Reading a binding site on NAD(P)H-hydrate epimerase, one substitution at a time

An arginine on a strand gives this site its character: a positive charge among prolines, leucines and aromatic rings. It belongs to NAD(P)H-hydrate epimerase, an enzyme that helps repair damaged NADH and NADPH. Our binder is a 63-residue helical miniprotein. Everything below, structures and outcomes alike, is computed rather than measured, so real experiments could disagree.

The target: MPNPSLIFQPYPMSVKARLKRSMGELLSEYAYNKEQLLELAGYSSAVAIAKCYPVEKMSRDNAAILVCCGPGNNGGVGLVCARHLKLFGYRPTVFYPQRPAPVGESLSRQCEAMDIPSLSYFPSEPHLIRDSFNLVVDALFGIGFKPPVKETFASVIETLKKVDIPICSVDIPSGWDVDTGDEADGLKPEFLVSISAPKKCAKFFQGLYHYMGGRFLPRTLEQKFDLHLPSFPGTDCVMELKTQKTPEEEKSNGNGE

The starting binder: MKKAFKKLSPEEKASLIKYIKQMRRARKRSTDEGDRAYIRIMVRLMSAQFPGFSESEIEELAR

Co-folded model of the target and the binder:
């Protein structure tokens, strides 16, 4: 049965299109610049990762982390995330092979200045990653991605599927369609941080941790584009988005007192 | 000059040199065990990426 509230509401644009338009208005009507949005997104992503994977619980090579950055904005978020993870005491290494925009070059220089190493080539064998790093941050592709994955990054994703260590996806698990999810047997992350809003594909996420970050969308834009976002508590820059809890999890939370 | 280095593309040569400089800088800057663990990771990854160079050869270049 259709939702009665949807019968009389025109939706001239998809949810994806409404989110992209709201980002556009942040840059124009609200006078943000891209670097500010990338910083807020990357900082909150690092905060969410640190909450789920505390540095003191990582013993492999002093909290070594691999951060995989694609050529677009999601890669920029990844670079910022790496920089903040370094400040939090982690040891990130960045893979950022394609840098089409000047903002990516600036973010890469910031990582270099903080002695965050970069890889020019992706490791060909999953065990090289598994034996060297505690987790992988997937910042390859976000809201603008459409399947299929281009050949340059297809081998990266295939290797990551086999690493057997946690994968933390930024915004969208790379290789997923923003609306329909994992139609092409893409990544299966343990952690997802949705930037500014969960995308429709997030309902297919089956990992342990789902967060929302990128707390920068004013309520006027949320209302204008009918986004219906969860509210961040207090002054928090991240919030956990609860998937349907299992009976054991609900009993544990109720008995935690 | 090492034959394996001459067989590298200009891009590969630049990458190898960049990695060596990064490791040397990390070693000079810190005696912290964390920075030394990072060097061990990079030596392993570089040997896999540049099969004409063993881990011990890369370690020596990074000294």
């Amino acid at each position: 049965m259709p939702n009665p509230s949807l019968i009389f509401q025109p939706y001239p644009m998809s949810v994806k299109a409404r989110l992209k338009r709201s980002m556009g208005e942040l840059l124009s009507e609200y006078a943000y610049n891209k670097e500010q949005l990338l910083e807020l997104a990357g900082y909150s992503s690092a905060v969410a990762i640190a909450k789920c994977y505390p540095v003191e619980k990582m013993s492999r090579d002093n909290a070594a982390i691999l951060v995989c950055c694609g050529p677009g904005n999601n890669g920029g978020v990844g670079l910022v995330c790496a920089r903040h993870l370094k400040l939090f005491g982690y040891r990130p290494t960045v893979f950022y092979p394609q840098r089409p925009a000047p903002v990516g070059e600036s973010l890469s220089r910031q990582c270099e200045a903080m002695d965050i190493p970069s890889l020019s080539y992706f490791p060909s064998e999953p065990h090289l990653i598994r034996d060297s790093f505690n987790l992988v941050v997937d910042a390859l592709f976000g809201i603008g991605f459409k399947p299929p994955v281009k050949e340059t990054f297809a081998s990266v994703i295939e290797t990551l599927k086999k690493v057997d260590i946690p994968i933390c996806s930024v915004d969208i698990p790379s290789g997923w369609d923003v609306d329909t999810g994992d139609e092409a047997d893409g990544l299966k992350p343990e952690f997802l941080v949705s930037i500014s809003a969960p995308k429709k594909c997030a309902k297919f996420f089956q990992g342990l941790y789902h967060y929302m970050g990128g707390r920068f969308l004013p309520r006027t834009l949320e209302q204008k584009f009918d986004l219906h976002l969860p509210s961040f508590p207090g002054t928090d820059c991240v919030m956990e988005l609860k998937t349907q809890k299992t009976p054991e999890e609900e009993k544990s939370n109720g008995n935690g007192e | 000059m090492k034959k394996a280095f001459k067989k590298l593309s200009p891009e590969e040569k630049a990458s190898l040199i960049k990695y060596i400089k990064q490791m040397r800088r990390a070693r000079k800057r810190s005696t912290d065990e964390g920075d030394r663990a990072y060097i061990r990771i990079m030596v392993r990854l570089m040997s896999a990426q540049f099969p004409g160079f063993s881990e011990s050869e890369i370690e020596e270049l990074a000294r």

That arginine is the target's R91. In the starting model, the binder's D32 and D35 both form salt bridges with it. Nearby, the binder's R25 and R29 pair with the target's D115. Between these charges, helices 2 and 3 of the binder lay mostly greasy side chains over the target's L119, L128 and F133. Each mutant below is compared with the parent, meaning the best design so far.

If we make M46L+A62V, do we lose affinity? Yes, predicted affinity falls. In the parent, M46 on helix 3 and A62 on helix 4 have no steady contact with the target, and the mutant's modelled pose is too uncertain to show what the new side chains do. Both substitutions swap one greasy residue for another, so the contacts don't explain the drop. The parent stays as it was.

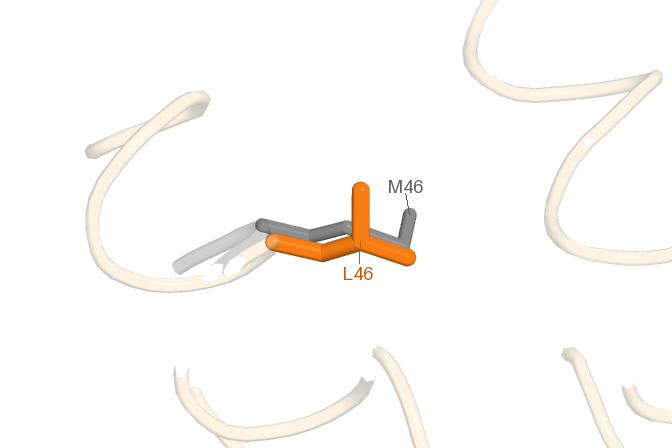
Close-up of M46L, with the old side chain in gray and the new one in orange; no target residue, which would be blue, is close enough to be drawn. Here and below, any dashes link polar atoms that lie close in one sampled model; some don't hold up in repeat predictions, and the text doesn't count them.

Imagine a version of this binder that differs from the parent only by M42H. How would its affinity for the target compare? It is predicted to be higher. M42, in the middle of helix 3, rests against the target's L119. H42 instead hydrogen-bonds to T93 and touches T93 and P117. Nearby, the binder's Y38 picks up contacts with A64, R91 and the backbone of P92, though L45 loses L119. A likely reason is that histidine offers polarity that methionine lacks, beside a threonine that can use it. M42H joins the parent.

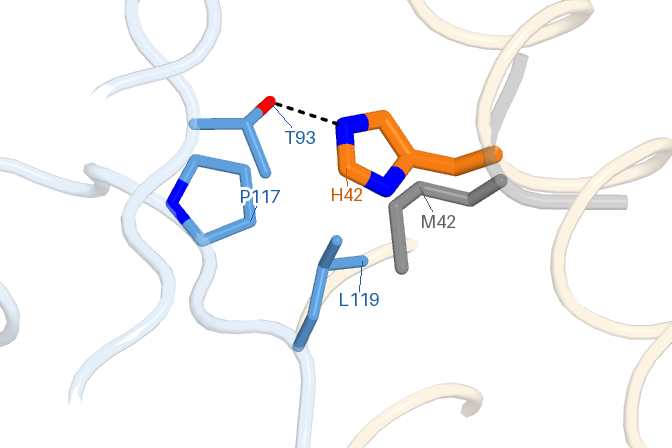
Close-up of M42H beside the target's T93, P117 and L119.

Does Y19S+R29K+Y38F+Q49P leave the target bound more firmly than the parent does? No, much less firmly, by prediction. The parent's Y19, on helix 2, lies against L119 and S120 and hydrogen-bonds to the backbone of S120. R29 pairs with D115. On helix 3, Y38 touches A64, R91 and P117 and hydrogen-bonds to T93 and the backbone of P92, while Q49 covers Y121. The mutant has no reliable pose, so its new contacts are unknown. Proline tends to break helices, which makes Q49P a suspect, but four changes together can't be told apart. None is kept.

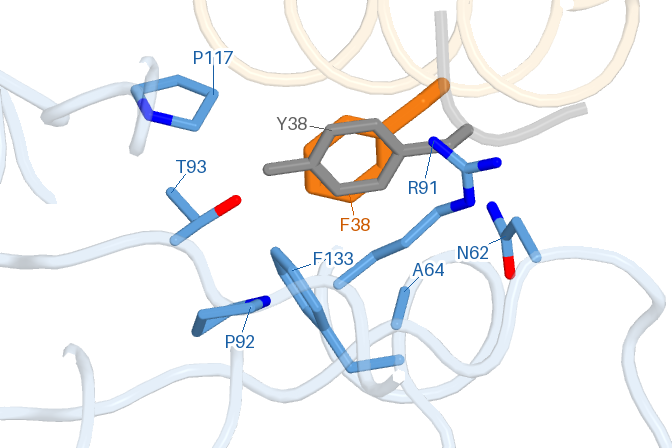
Close-up of Y38F near the target's N62, A64, R91, P92, T93, P117 and F133.

Up, down, or flat: predicted binding after G34V? Down. G34 sits at the start of helix 3, only grazing D61, N62 and R91. V34 makes fuller contact with N62 and R91, yet the neighboring D32 loses its salt bridge with R91, and Y38 comes away from A64. The added bulk may cost more in charge pairing than it earns in contact. The glycine stays.

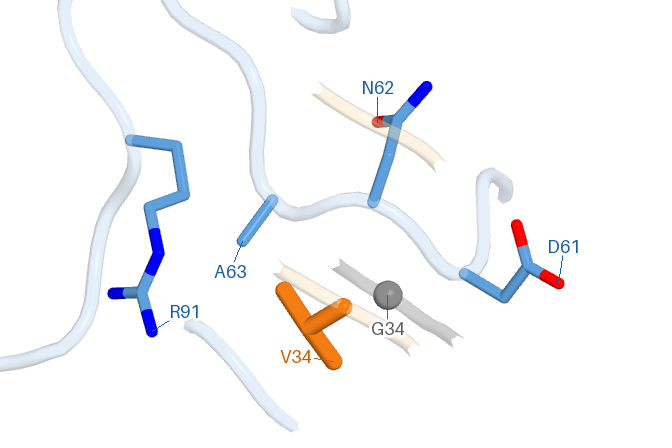
Close-up of G34V near the target's D61, N62, A63 and R91.

Would S15I make the binder better? Probably not; predicted binding looks about unchanged. S15, on helix 2, hydrogen-bonds to the target's S120. I15 gives that up and lies against S120 and Y121 instead. A polar contact traded for a greasy one may simply balance out here. The parent keeps its serine.

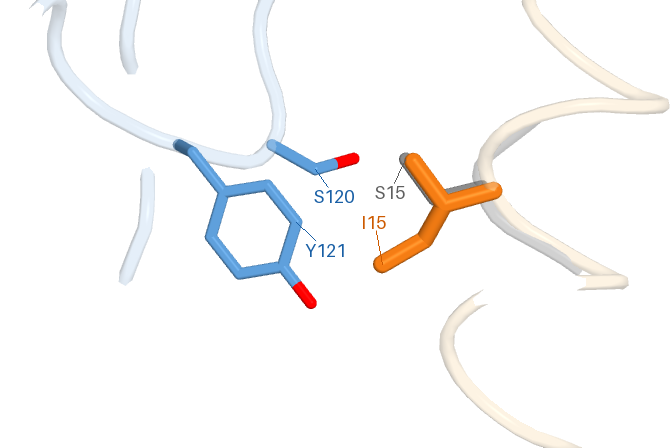
Close-up of S15I beside the target's S120 and Y121.

What is the expected binding outcome of Y38M? Probably improved binding. That is surprising on paper: Y38 has hydrogen bonds to T93 and the backbone of P92, plus contact with P117, and M38 loses them all, keeping only A64 and R91. Elsewhere, the binder's S15 now touches Y121, and Y19 gains a hydrogen bond to Y121's backbone. Those gains are modest, and the contacts don't really explain the result. Y38M is carried forward with M42H.

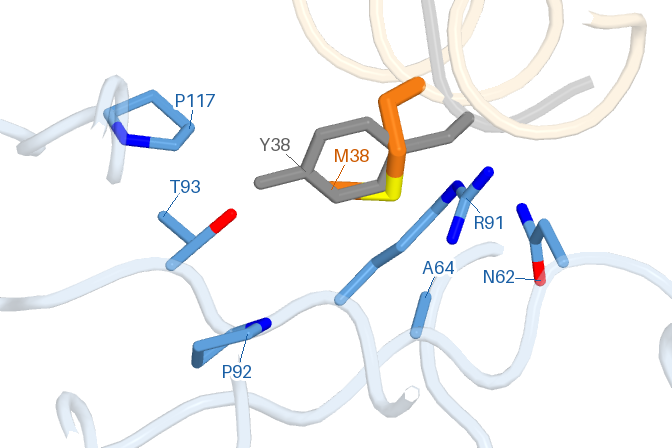
Close-up of Y38M near the target's N62, A64, R91, P92, T93 and P117.

If we make A48G, do we lose affinity? Yes, and the predicted fall is large. A48, toward the end of helix 3, rests against the target's L128. G48 hardly reaches it, and S15's hydrogen bond to S120 disappears too. Losing one methyl group seems too little for so big a drop; glycine also makes a helix more flexible, which may be the larger cost. The alanine stays.

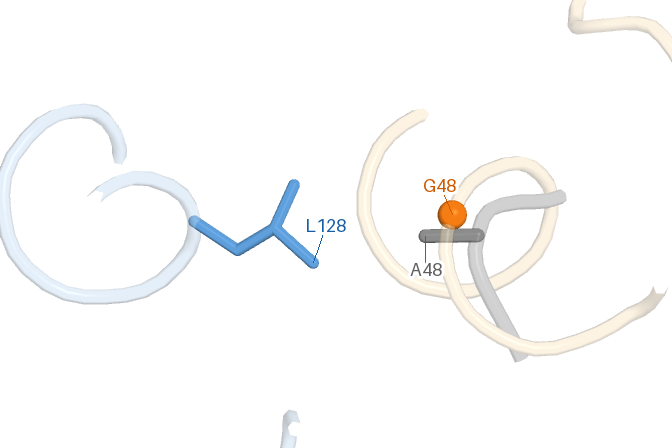
Close-up of A48G beside the target's L128.

Imagine a version of this binder that differs from the parent only by R25F+D35W+A48Y+F50I. How would its affinity compare? Far lower, according to the prediction. In the parent, R25 on helix 2 pairs with D115, D35 on helix 3 pairs with R91, A48 meets L128, and F50, in the loop after helix 3, only brushes Y121. No dependable pose comes back for the mutant. Two charged partners have become uncharged aromatics, which probably hurts, though the individual shares are unknown. The parent is unchanged.

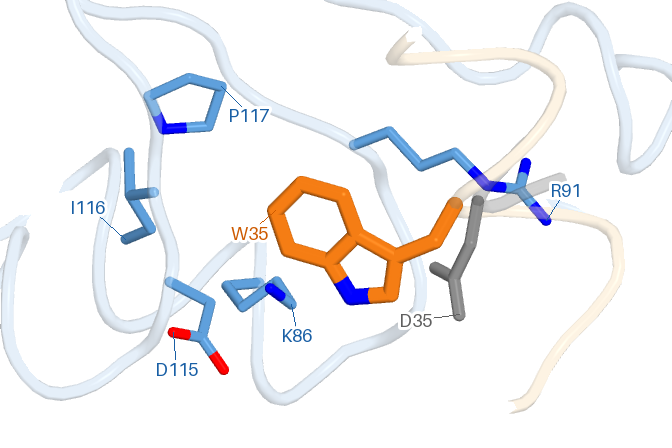
Close-up of D35W near the target's K86, R91, D115, I116 and P117.

I'm curious whether R25H+D32R+A48I+F50M leaves the target bound more firmly than the parent does. No, far less firmly, the model predicts. R25 had its salt bridge with D115, and D32, in the loop before helix 3, had one with R91. A48 sat against L128, and F50 made slight contact with Y121. Again the new pose can't be trusted. D32R replaces an attractive charge with one that would repel R91, a plausible part of the trouble, but not one this mutant isolates. Nothing carries over.

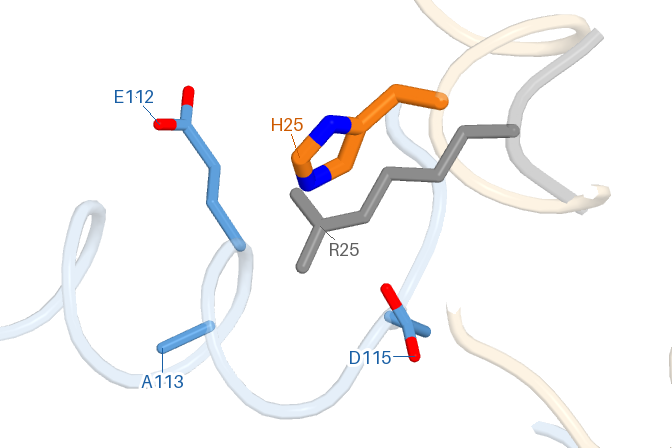
Close-up of R25H near the target's E112, A113 and D115.

Up, down, or flat: predicted binding after K6D? Flat. K6 is on helix 1, away from the interface, and neither the lysine nor the aspartate has a steady contact with the target. Even a full charge reversal seems to matter little at this distance. The lysine remains.

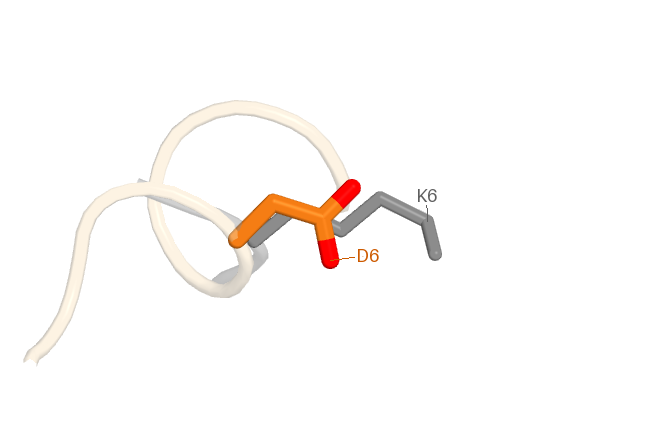
Close-up of K6D, with no target residue close enough to be drawn.

Would K18M+Q22R+I41W+F50H make the binder better? Probably not; it looks much worse. On helix 2, K18 hydrogen-bonds to S118 despite sitting near the like-charged R99, and Q22 touches P117 and hydrogen-bonds to S118, backbone included. On helix 3, I41 rests on S132, while F50 barely meets Y121. The mutant's pose is too uncertain to read. Tryptophan is much larger than isoleucine and may not fit at 41, but the other three changes could matter as much. The parent stands.

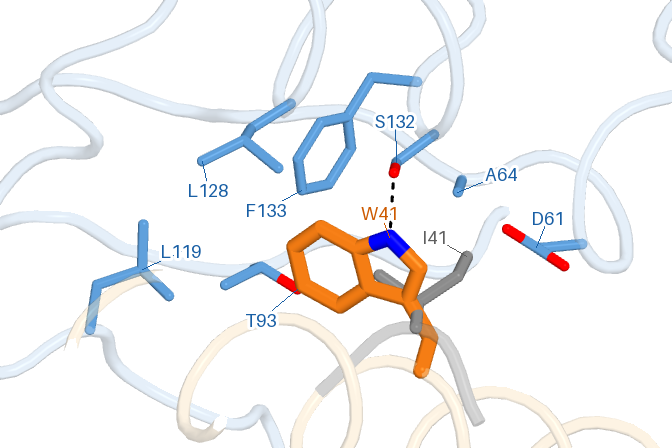
Close-up of I41W near the target's D61, A64, T93, L119, L128, S132 and F133.

What is the expected binding outcome of D32R+Q49H? Probably diminished binding. D32's salt bridge with R91 becomes two positive charges side by side. On helix 3, H49 still covers Y121 as Q49 did. R44 gains a hydrogen bond to S132, while Y19 loses its bond to the backbone of Y121. The clash of like charges is the likelier cause, though the pair was tested together. Neither substitution is kept.

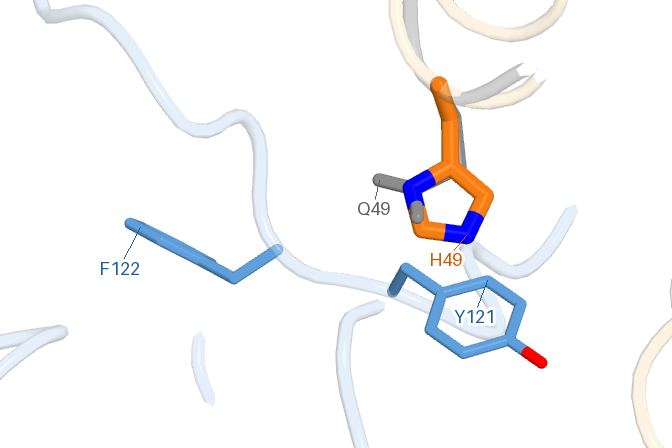
Close-up of Q49H beside the target's Y121 and F122.

If we make D35R+M46L, do we lose affinity? Yes, a great deal, by prediction. D35, on helix 3, has a salt bridge with R91, while M46 lies further along the helix and only skims L119. The mutant comes without a believable pose. An arginine at 35 would set positive against positive, which probably hurts, but M46L may contribute. Both are dropped.

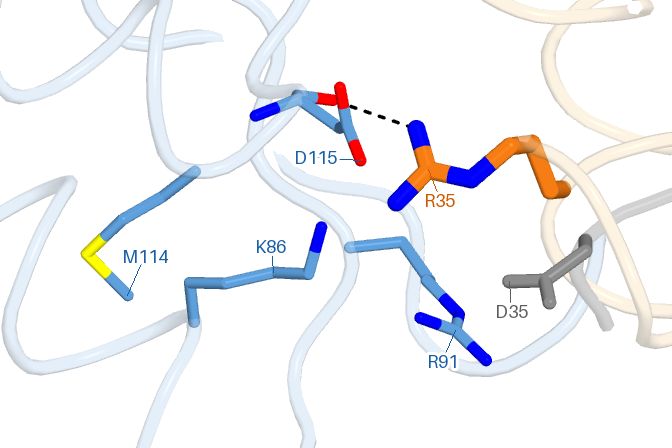
Close-up of D35R near the target's K86, R91, M114 and D115.

Imagine a version of this binder that differs from the parent only by Y19S+R29K. How would its affinity compare? Higher, the prediction says. Y19 had touched L119 and S120 and hydrogen-bonded to the backbone of S120 and Y121; S19 has no steady contact at all. K29 keeps both the salt bridge and the contact with D115, as expected when one positive charge replaces another. Why the pair helps isn't visible in the contacts. Both substitutions join the parent, which suggests that neither alone ruined the earlier four-part mutant that contained them.

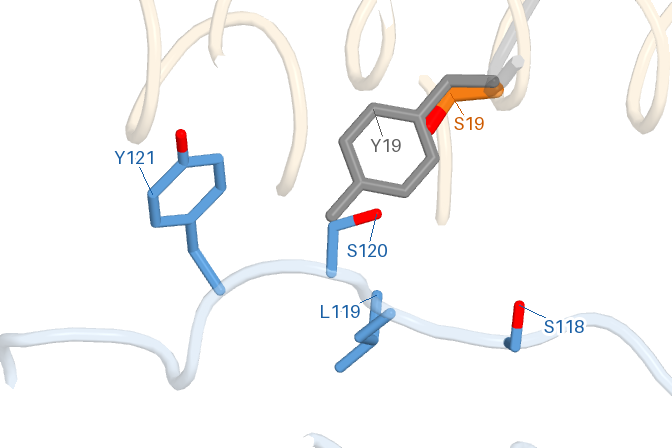
Close-up of Y19S near the target's S118, L119, S120 and Y121.

Does Q49H, now on its own, leave the target bound more firmly than the parent does? No, just as firmly, by prediction. H49 rests against Y121 as Q49 did. R44 gains contact with D131 and a hydrogen bond to S132, and M46's backbone bonds to Y121, but S15 loses Y121 and K18 loses its hydrogen bond to S118. These shifts may offset one another. The result also strengthens the case against D32R in the earlier pair. The glutamine stays for now.

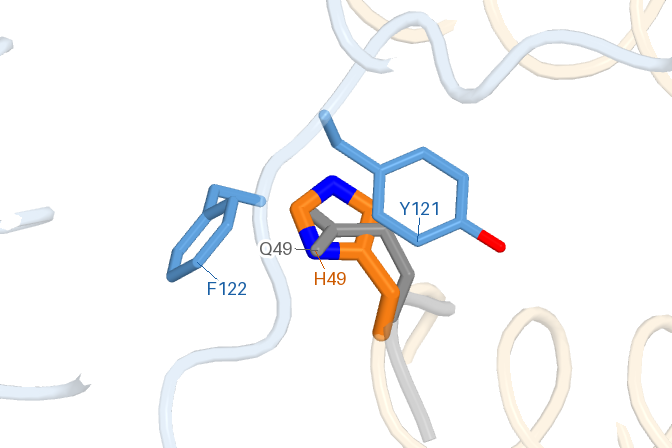
Close-up of Q49H with the target's Y121 and F122.

Up, down, or flat: predicted binding after S15I+L16F+A26M+Q49H? Up. On helix 2, I15 swaps S15's hydrogen bond to S120 for contact with S120, alongside Y121. M26 reaches P117, which A26 did not, and F16, like L16, has no steady target contact. On helix 3, H49 still covers Y121. Elsewhere, I41 gains F133, H42 gains L119 and L45 gains P123, while K18 loses its hydrogen bond to S118. The extra greasy contact may help. S15I and Q49H each looked neutral alone, but the credit can't be divided. All four are kept.

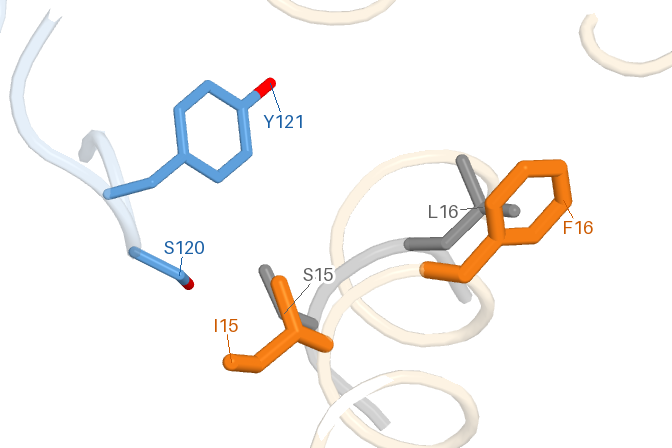
Close-up of S15I and L16F near the target's S120 and Y121.

This mutant is the best design overall, predicted to bind far better than the starting one. It carries S15I, L16F, Y19S, A26M, R29K, Y38M, M42H and Q49H.

The final binder: MKKAFKKLSPEEKAIFIKSIKQMRRMRKKSTDEGDRAMIRIHVRLMSAHFPGFSESEIEELAR

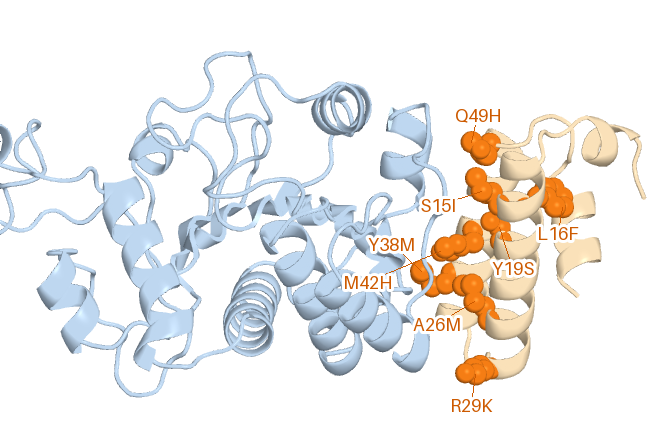
The whole final complex, with the target in pale blue, the binder in pale orange, and the side chains that differ from the start as orange spheres.

So what does this target want from a binder? The predictions favor negative charge at 32 and 35, facing R91; every mutant that removed either one lost ground, though always alongside other changes. They favor a positive residue at 29 to meet D115, where lysine serves as well as arginine in keeping the salt bridge. At 42, histidine suits T93 better than methionine does.

Greasy side chains at 41 and 45 cover F133 and its neighbors, and methionine at 38 is preferred to tyrosine. Position 48 favors alanine: glycine alone is far worse, and larger residues appeared only in mutants that failed as a group. Glutamine at 22 holds P117 and S118. Positions 15 and 49 are more forgiving, accepting isoleucine and histidine, though proline at 49 remains a suspect.

What to avoid, on these predictions, is positive charge facing R91, bulk at 34, and glycine at 48. M46L deserves caution too, since both mutants containing it did worse, but never on its own.